Nanobody variants against a Chloroflexus ATPase domain

The site on this histidine kinase/HSP90-like ATPase domain-containing protein from Chloroflexus posed a problem of mixed chemistry. Its strands and flanking loops presented charged, hydroxyl-bearing and nonpolar side chains, and a binder covering such a surface must compensate for the water it displaces from polar groups.

Target sequence: MKHIQTQKITVSNDADLILLRQILRQSTRTMGFSPAKQARITAAISEVLRACIAHFCTNDVSIHCEDNNHTHALVIECDTDGETYHRVANQPSVQTAYQLIDDVKVKSSPFGYHIEFRIGVA

Starting nanobody: QLQLVESGGGLVQAGGSLRLSCTASGSTSKMGWFRQGPGKEREFVAVIHVGNGNTYYVDSVKGRFTISRDNAKNTLYLQMNSLKSEDTAVYYCAATGSDYNYGNVYWGKGTRVTVSS

Backbone model:
Amino acid sequence: MKHIQTQKITVSNDADLILLRQILRQSTRTMGFSPAKQARITAAISEVLRACIAHFCTNDVSIHCEDNNHTHALVIECDTDGETYHRVANQPSVQTAYQLIDDVKVKSSPFGYHIEFRIGVA
Amino acid sequence: QLQLVESGGGLVQAGGSLRLSCTASGSTSKMGWFRQGPGKEREFVAVIHVGNGNTYYVDSVKGRFTISRDNAKNTLYLQMNSLKSEDTAVYYCAATGSDYNYGNVYWGKGTRVTVSS
């Protein structure tokens, strides 16, 4: 079995980050990511969200998979507040986290910015 | 369907204060205020997160406006102090539901604030 049910979590503090990491590890294992990629994805997403929390941002996070004839990917979507994205995006650790992810899309949302992370299993 | 009802708008002299209220009919994750001045596009003013109370403001209102929420009454507030003529607008309450559908924002009908000099 290589797909997951959509999981939703609000991330605003260190306890929420612990739960997020657990969800990411379970999701990446279930979808068949290699152990190295499981660790890489978990670390990258966790670092982005940790940076946001340091600026007192609450983040609505959705984790799901896309599985069609041409793609099998983990998709993580974050809705962040105001200008927090701009404040954290230039940090070296966040830049490194973005480089570990196959596809990162950022667009405006009503309360701030929406960030989509997409990672193929293969 | 989440419904938002604003109140508290009115006419006030520059330098004055006004408090807006917004009551939500159901569970929310974020609530906030937008405004639309004459001939302008709707702009973000402030947001509060229901779960932890974290807030964010547009720069032009920092130090003058305070967003807050009464959880027991399911009511959002905007305290507006040191009002300027530039604050004249229709103020809209906005919210996201607890379903984390990030594209769904619910809007109130708006309440008018007029700041006279």

Every structure and binding outcome here was computed, with no measurements behind them. Residues were numbered sequentially along each chain, not by an antibody scheme. Each variant was built on and compared with the current lead, initially the starting nanobody, which had no reliable bound model.

The sequence containing K30S and N52T was predicted to bind more loosely and was dropped. It removed a positive charge and exchanged an amide for a hydroxyl, but neither design could be placed reliably, so contacts offered no explanation.

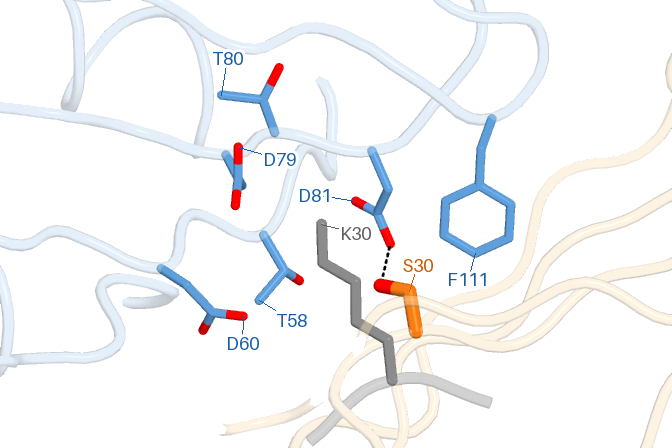
K30S near target Asp79, Asp81 and Phe111, with the old side chain gray, the new one orange and target residues blue. Throughout, dashed lines are the polar contacts of just the one model drawn; the discussion ignores those that don't recur across predictions.

The S98A and Y102F pair was classified as strongly affinity-enhancing in the prediction and became the current lead. A credible complex emerged, with binder Phe102 against target Asp60, Glu77, Asp79 and His114, while binder Ala98 made no consistent contact. Removing the tyrosine hydroxyl may have eased burial of the ring, although neither mutation was tested alone.

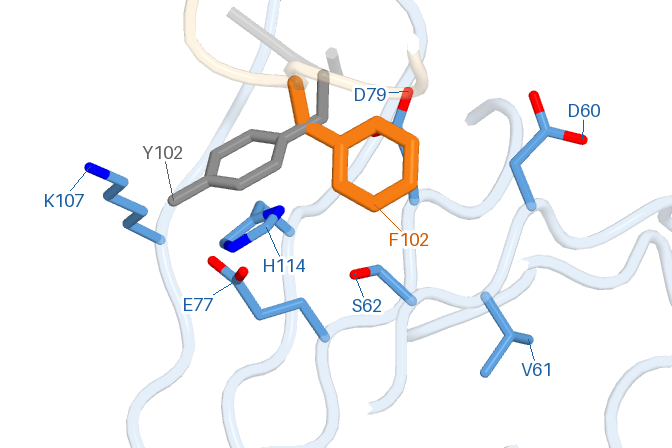
Y102F near target Asp60, Glu77, Asp79 and His114.

With H49Y, the modelled hold on the target was about the same, and the current lead stayed. Binder His49 had hydrogen-bonded to target Asp81, whereas tyrosine bonded to the backbone of target Thr58. Binder Tyr56 gained hydrogen bonds, but binder Lys30 lost its salt bridge to Asp81, suggesting that gains and losses cancelled.

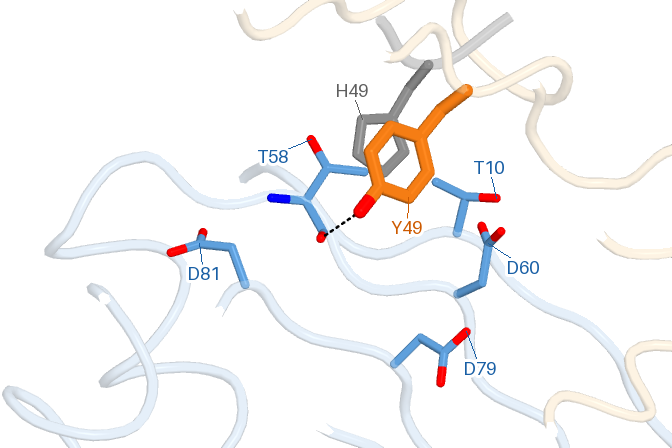
H49Y near target Thr58, Asp60 and Asp81.

In the G32W variant, predicted binding was greatly diminished. Binder Gly32 had only grazed target Phe111, and with tryptophan no dependable complex was found. The indole probably needed more room than was available.

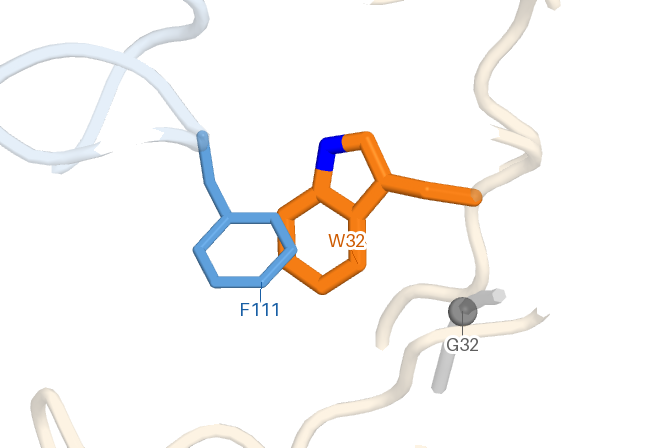
G32W beside target Phe111.

For Y56L, computed binding improved, and the mutation joined the current lead. Binder Tyr56 had rested on target loop residue Gly82, whereas leucine only brushed Asp81 and Gly82. A smaller side chain may have fitted more easily, but the contacts did not establish why.

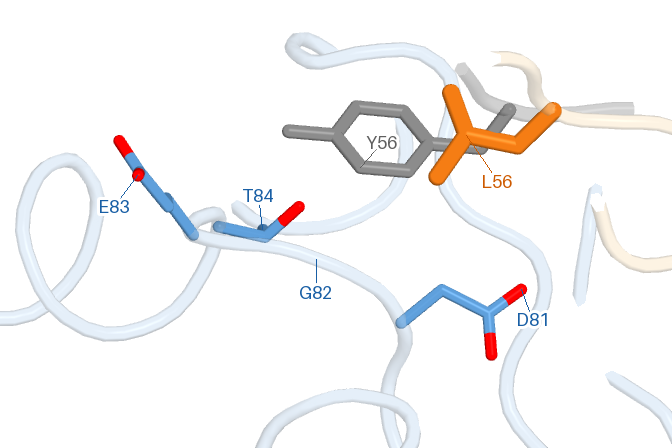
Y56L near target Asp81 and Gly82.

The prediction for N52Q with D99K was, in a word, worse. Binder residue 52 traded a hydrogen bond to target Ser12 for packing on Thr10. Binder Lys99 reached target Thr10 and Asp60, but the backbone of binder Ala98 lost its hydrogen bond to target Lys8. The longer side chains may have shifted the loops.

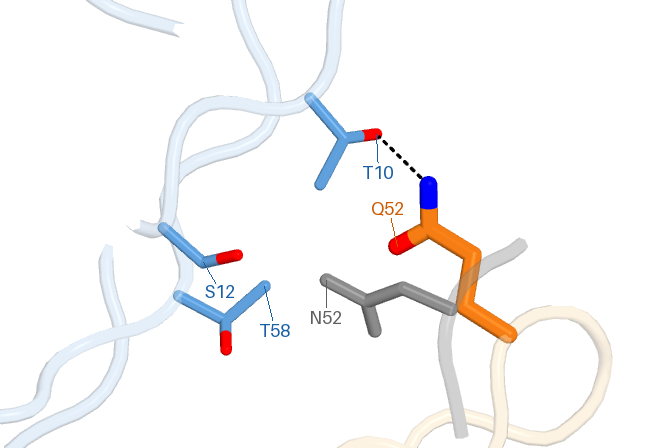
N52Q near target Thr10, Ser12 and Thr58.

The sequence containing F102K and V105K was predicted to bind far more loosely. Binder Phe102 had covered strand residues including target Glu77 and His114, and binder Val105 had met target Pro110. No reliable pose remained, suggesting that nearby acids could not compensate for replacing nonpolar packing with charge.

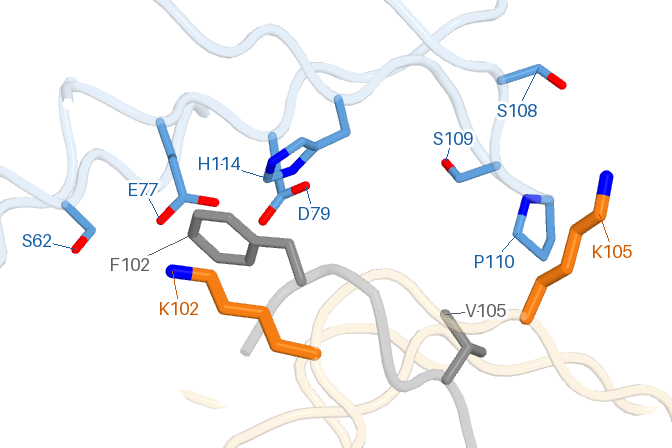
F102K and V105K near target Glu77, Asp79, Pro110 and His114.

The H49Y and Y100W pair was computed to be affinity-reducing. Binder Tyr100 had lain across target Lys8, Asp60, Val61 and Ser62 and hydrogen-bonded to Thr10. Tryptophan kept much of the packing but lost that bond, while binder residue 49 again lost its bond to target Asp81. Either loss could have contributed.

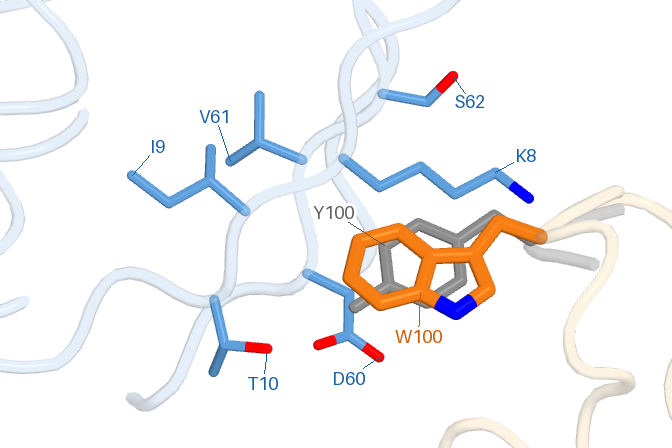
Y100W near target Lys8, Thr10 and Asp60.

With A95Q and Y100L, the modelled hold was looser. Binder residue 95 still only skimmed target Phe111. Binder Leu100 kept the tyrosine's packing partners but could not hydrogen-bond to target Thr10, and the backbone bond from binder Ala98 to target Lys8 disappeared. Packing alone seemed insufficient here.

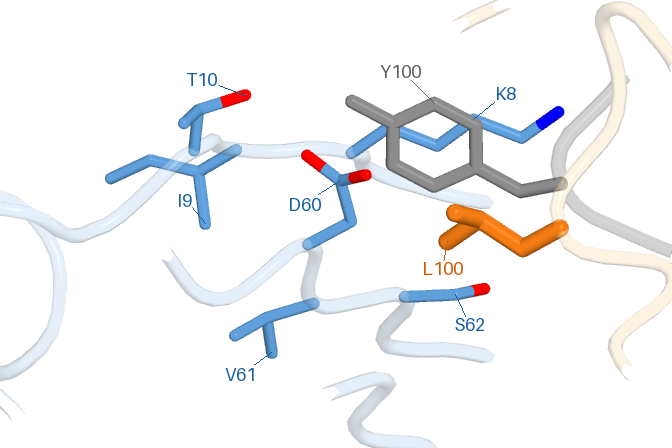
Y100L near target Lys8, Thr10 and Ser62.

In the N54Y variant, predicted binding was diminished. Binder Asn54 had hydrogen-bonded to target Thr58, whereas tyrosine only lay against Ser12 and Thr58. Binder His49 gained a bond to target Asp60, but binder Ala94 lost its packing on target Phe111, so the ring may have disturbed the wider fit.

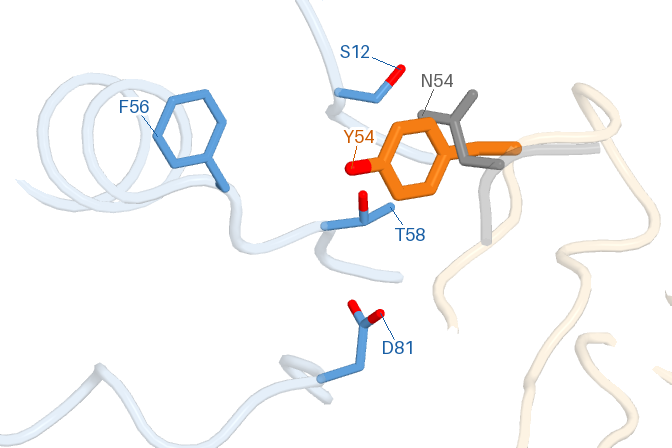
N54Y near target Ser12 and Thr58.

For N54H with Y100D, computed binding worsened sharply. Binder His54 hydrogen-bonded to target Ser12 and Thr58, but binder Asp100 retained only a glancing contact with target Lys8. Losing the ring and bringing negative charge toward target Asp60 seemed the likelier cause, though the mutations were not separated.

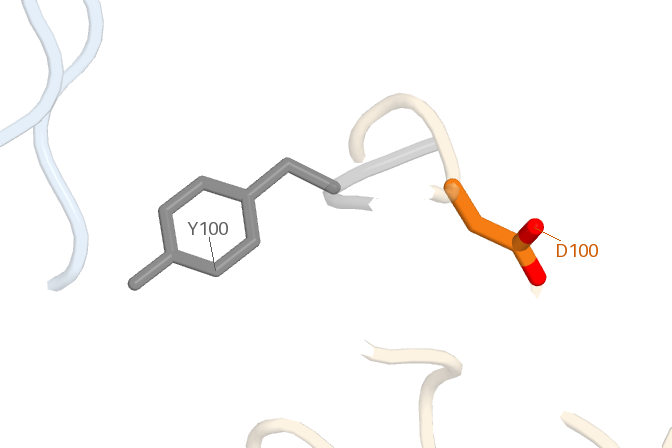
Y100D, with the old binder laid onto the new pose and no target residue close enough to draw.

The verdict on F102Y with N104D was far worse predicted binding. Binder Tyr102 kept target Asp79 and His114 but lost Asp60, Glu77 and Cys78, and binder Tyr100 also lost packing. This agreed with a preference for phenylalanine at 102. Binder residue 104 had no stable partner in either form, yet its new charge could also have mattered near an acidic surface.

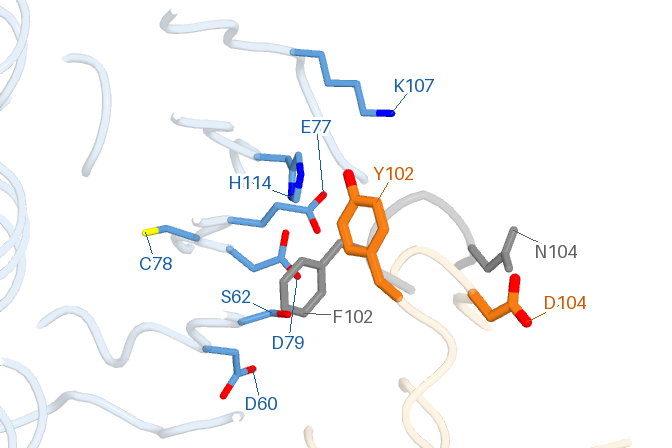
F102Y and N104D near target Asp60, Glu77, Asp79 and His114.

The sequence containing H49Q was predicted to bind far more loosely. Binder His49 had touched target Thr58 and hydrogen-bonded to Asp81, and glutamine left no trustworthy pose. Since tyrosine had been tolerated earlier, ring shape may have mattered beyond the ability to hydrogen-bond.

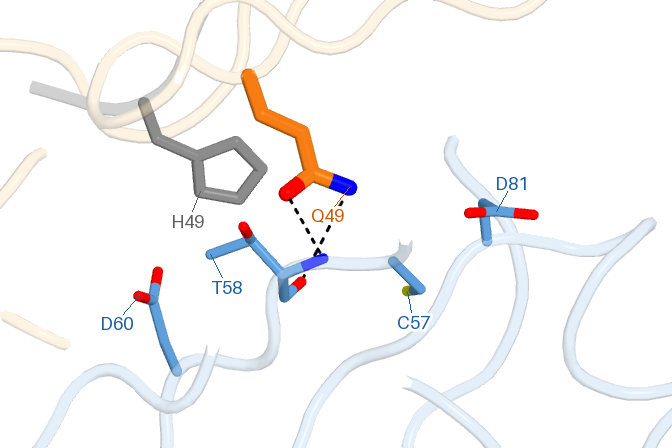
H49Q near target Thr58, Asp60 and Asp81.

The K30T and A95I pair was classified as strongly affinity-reducing in the prediction. Binder Lys30 had formed salt bridges with target Asp79 and Asp81 and leaned on Phe111, which binder Ala95 also grazed. The variant could not be placed reliably, perhaps through lost charge pairing, crowding by isoleucine, or both.

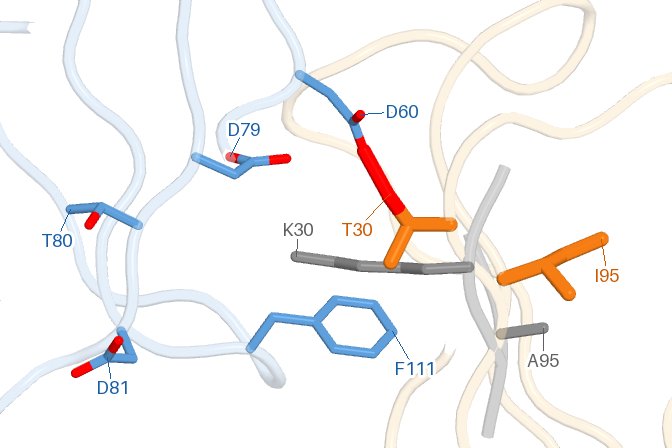
K30T and A95I near target Asp79, Asp81 and Phe111.

With A94F, the modelled hold was much looser. The methyl group of binder Ala94 had sat against target Phe111, and phenylalanine gave no convincing complex. A second ring probably overfilled the space.

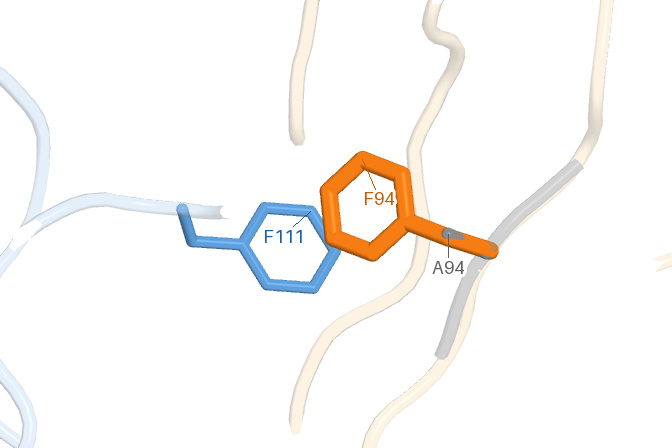
A94F beside target Phe111, with the variant laid onto the earlier design's pose.

In the A94V variant, predicted binding was enhanced, and it became the current lead. Binder Val94 still met target Phe111, plausibly filling space that alanine had left. Binder Phe44 joined that contact, and binder Ser29 and Lys30 gained hydrogen bonds to target Asp60 and the Asp79 backbone, respectively. These gains apparently outweighed losses that included the bond from binder His49 to target Asp81.

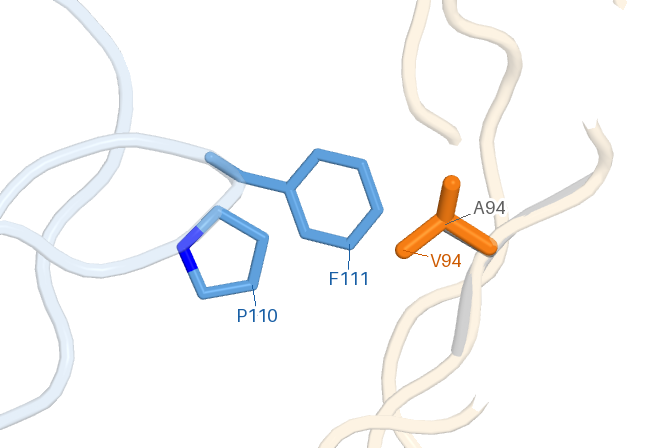
A94V near target Pro110 and Phe111.

For N52D with L56V, computed binding worsened greatly. Binder Asp52 kept the hydrogen bond to target Ser12, but binder Val56 lost the contact leucine had made with target Asp81, and binder Tyr100 lost a bond to target Asp60. Added negative charge and shorter reach were both plausible causes.

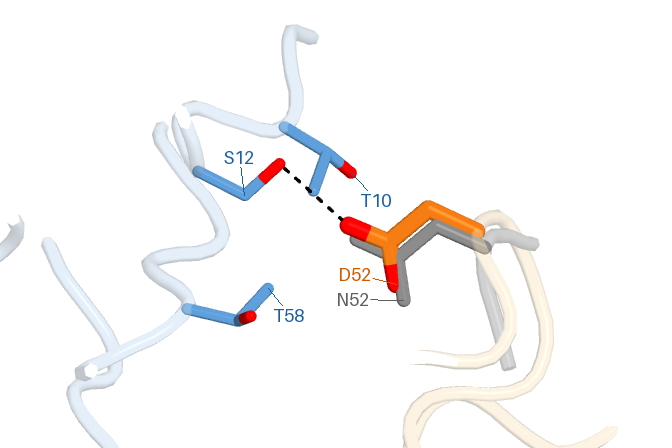
N52D near target Thr10, Ser12 and Thr58.

The prediction for H49Y with V94A was, in short, much worse. Binder residue 49 exchanged its hydrogen bond, now to target Asp60, for one to the Thr58 backbone, and binder Ala94 scarcely reached target Phe111. Binder Ser29 and Lys30 lost their new hydrogen bonds, and Lys30 its salt bridge to target Asp81. Undoing the valine probably explained part of the decline.

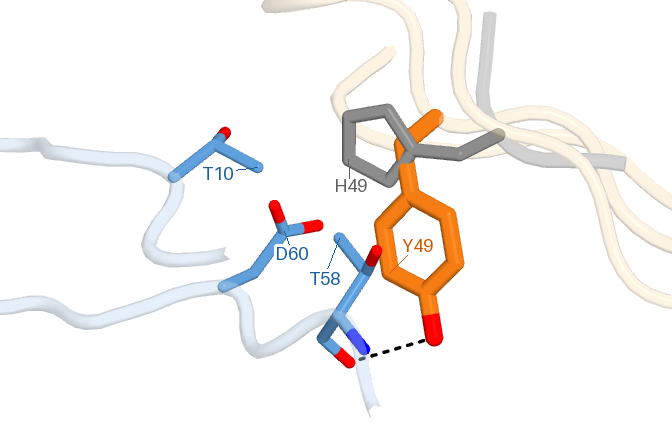
H49Y near target Thr10, Thr58 and Asp60.

The sequence containing G32Y and Y100E was predicted to bind far more loosely. It added bulk beside target Phe111 and replaced a tyrosine bonded to target Thr10 and Asp60 with an acid. No reliable pose survived, consistent with earlier variants carrying a ring at binder position 32 or an acid at 100.

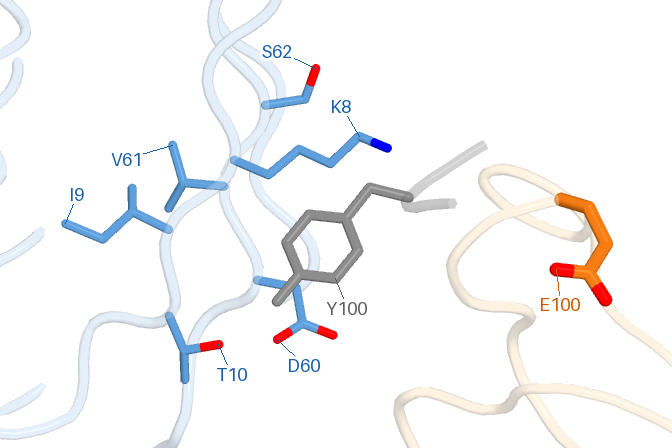
Y100E near target Lys8, Thr10 and Asp60, with the variant laid onto the earlier design's pose.

The best design overall carried Y56L, A94V, S98A and Y102F. Its predicted binding ranked far above that of the start, and its interface was modelled with moderate confidence.

Final sequence: QLQLVESGGGLVQAGGSLRLSCTASGSTSKMGWFRQGPGKEREFVAVIHVGNGNTLYVDSVKGRFTISRDNAKNTLYLQMNSLKSEDTAVYYCVATGADYNFGNVYWGKGTRVTVSS

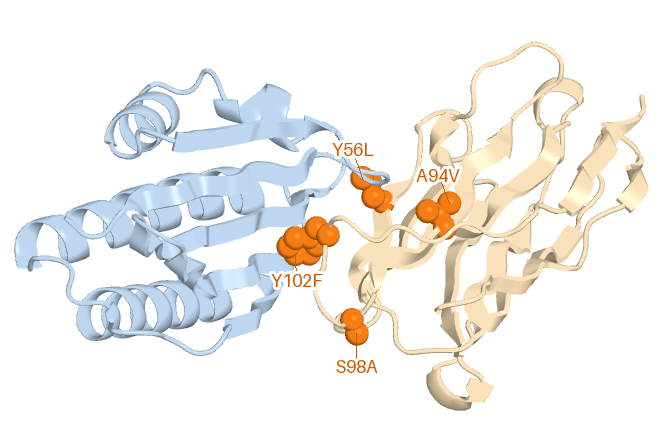
The final complex, with the target pale blue, the binder pale orange and side chains differing from the start as orange spheres.

The predictions favored two binder rings across the target strands: Phe102 for packing, and Tyr100 for packing plus hydrogen bonds to target Thr10 and Asp60. Around target Pro110 and Phe111, they favored a nonpolar cradle of binder Phe34, Phe44, Val47, Val94 and Val105, with valine preferred to alanine or phenylalanine at 94 and glycine retained at 32. Polar support came from binder Lys30 pairing with target Asp79 and Asp81, binder Ser29 and His49 bonding to target Asp60, and binder Asn52 and Asn54 bonding to target Ser12 and Thr58. Leucine was preferred at binder position 56. Single mutations argued against large rings at 32 and 94, glutamine at 49 and tyrosine at 54. Paired mutations suggested, less directly, keeping Lys30 and avoiding lysine at 102 and 105 or new acids at 52, 100 and 104.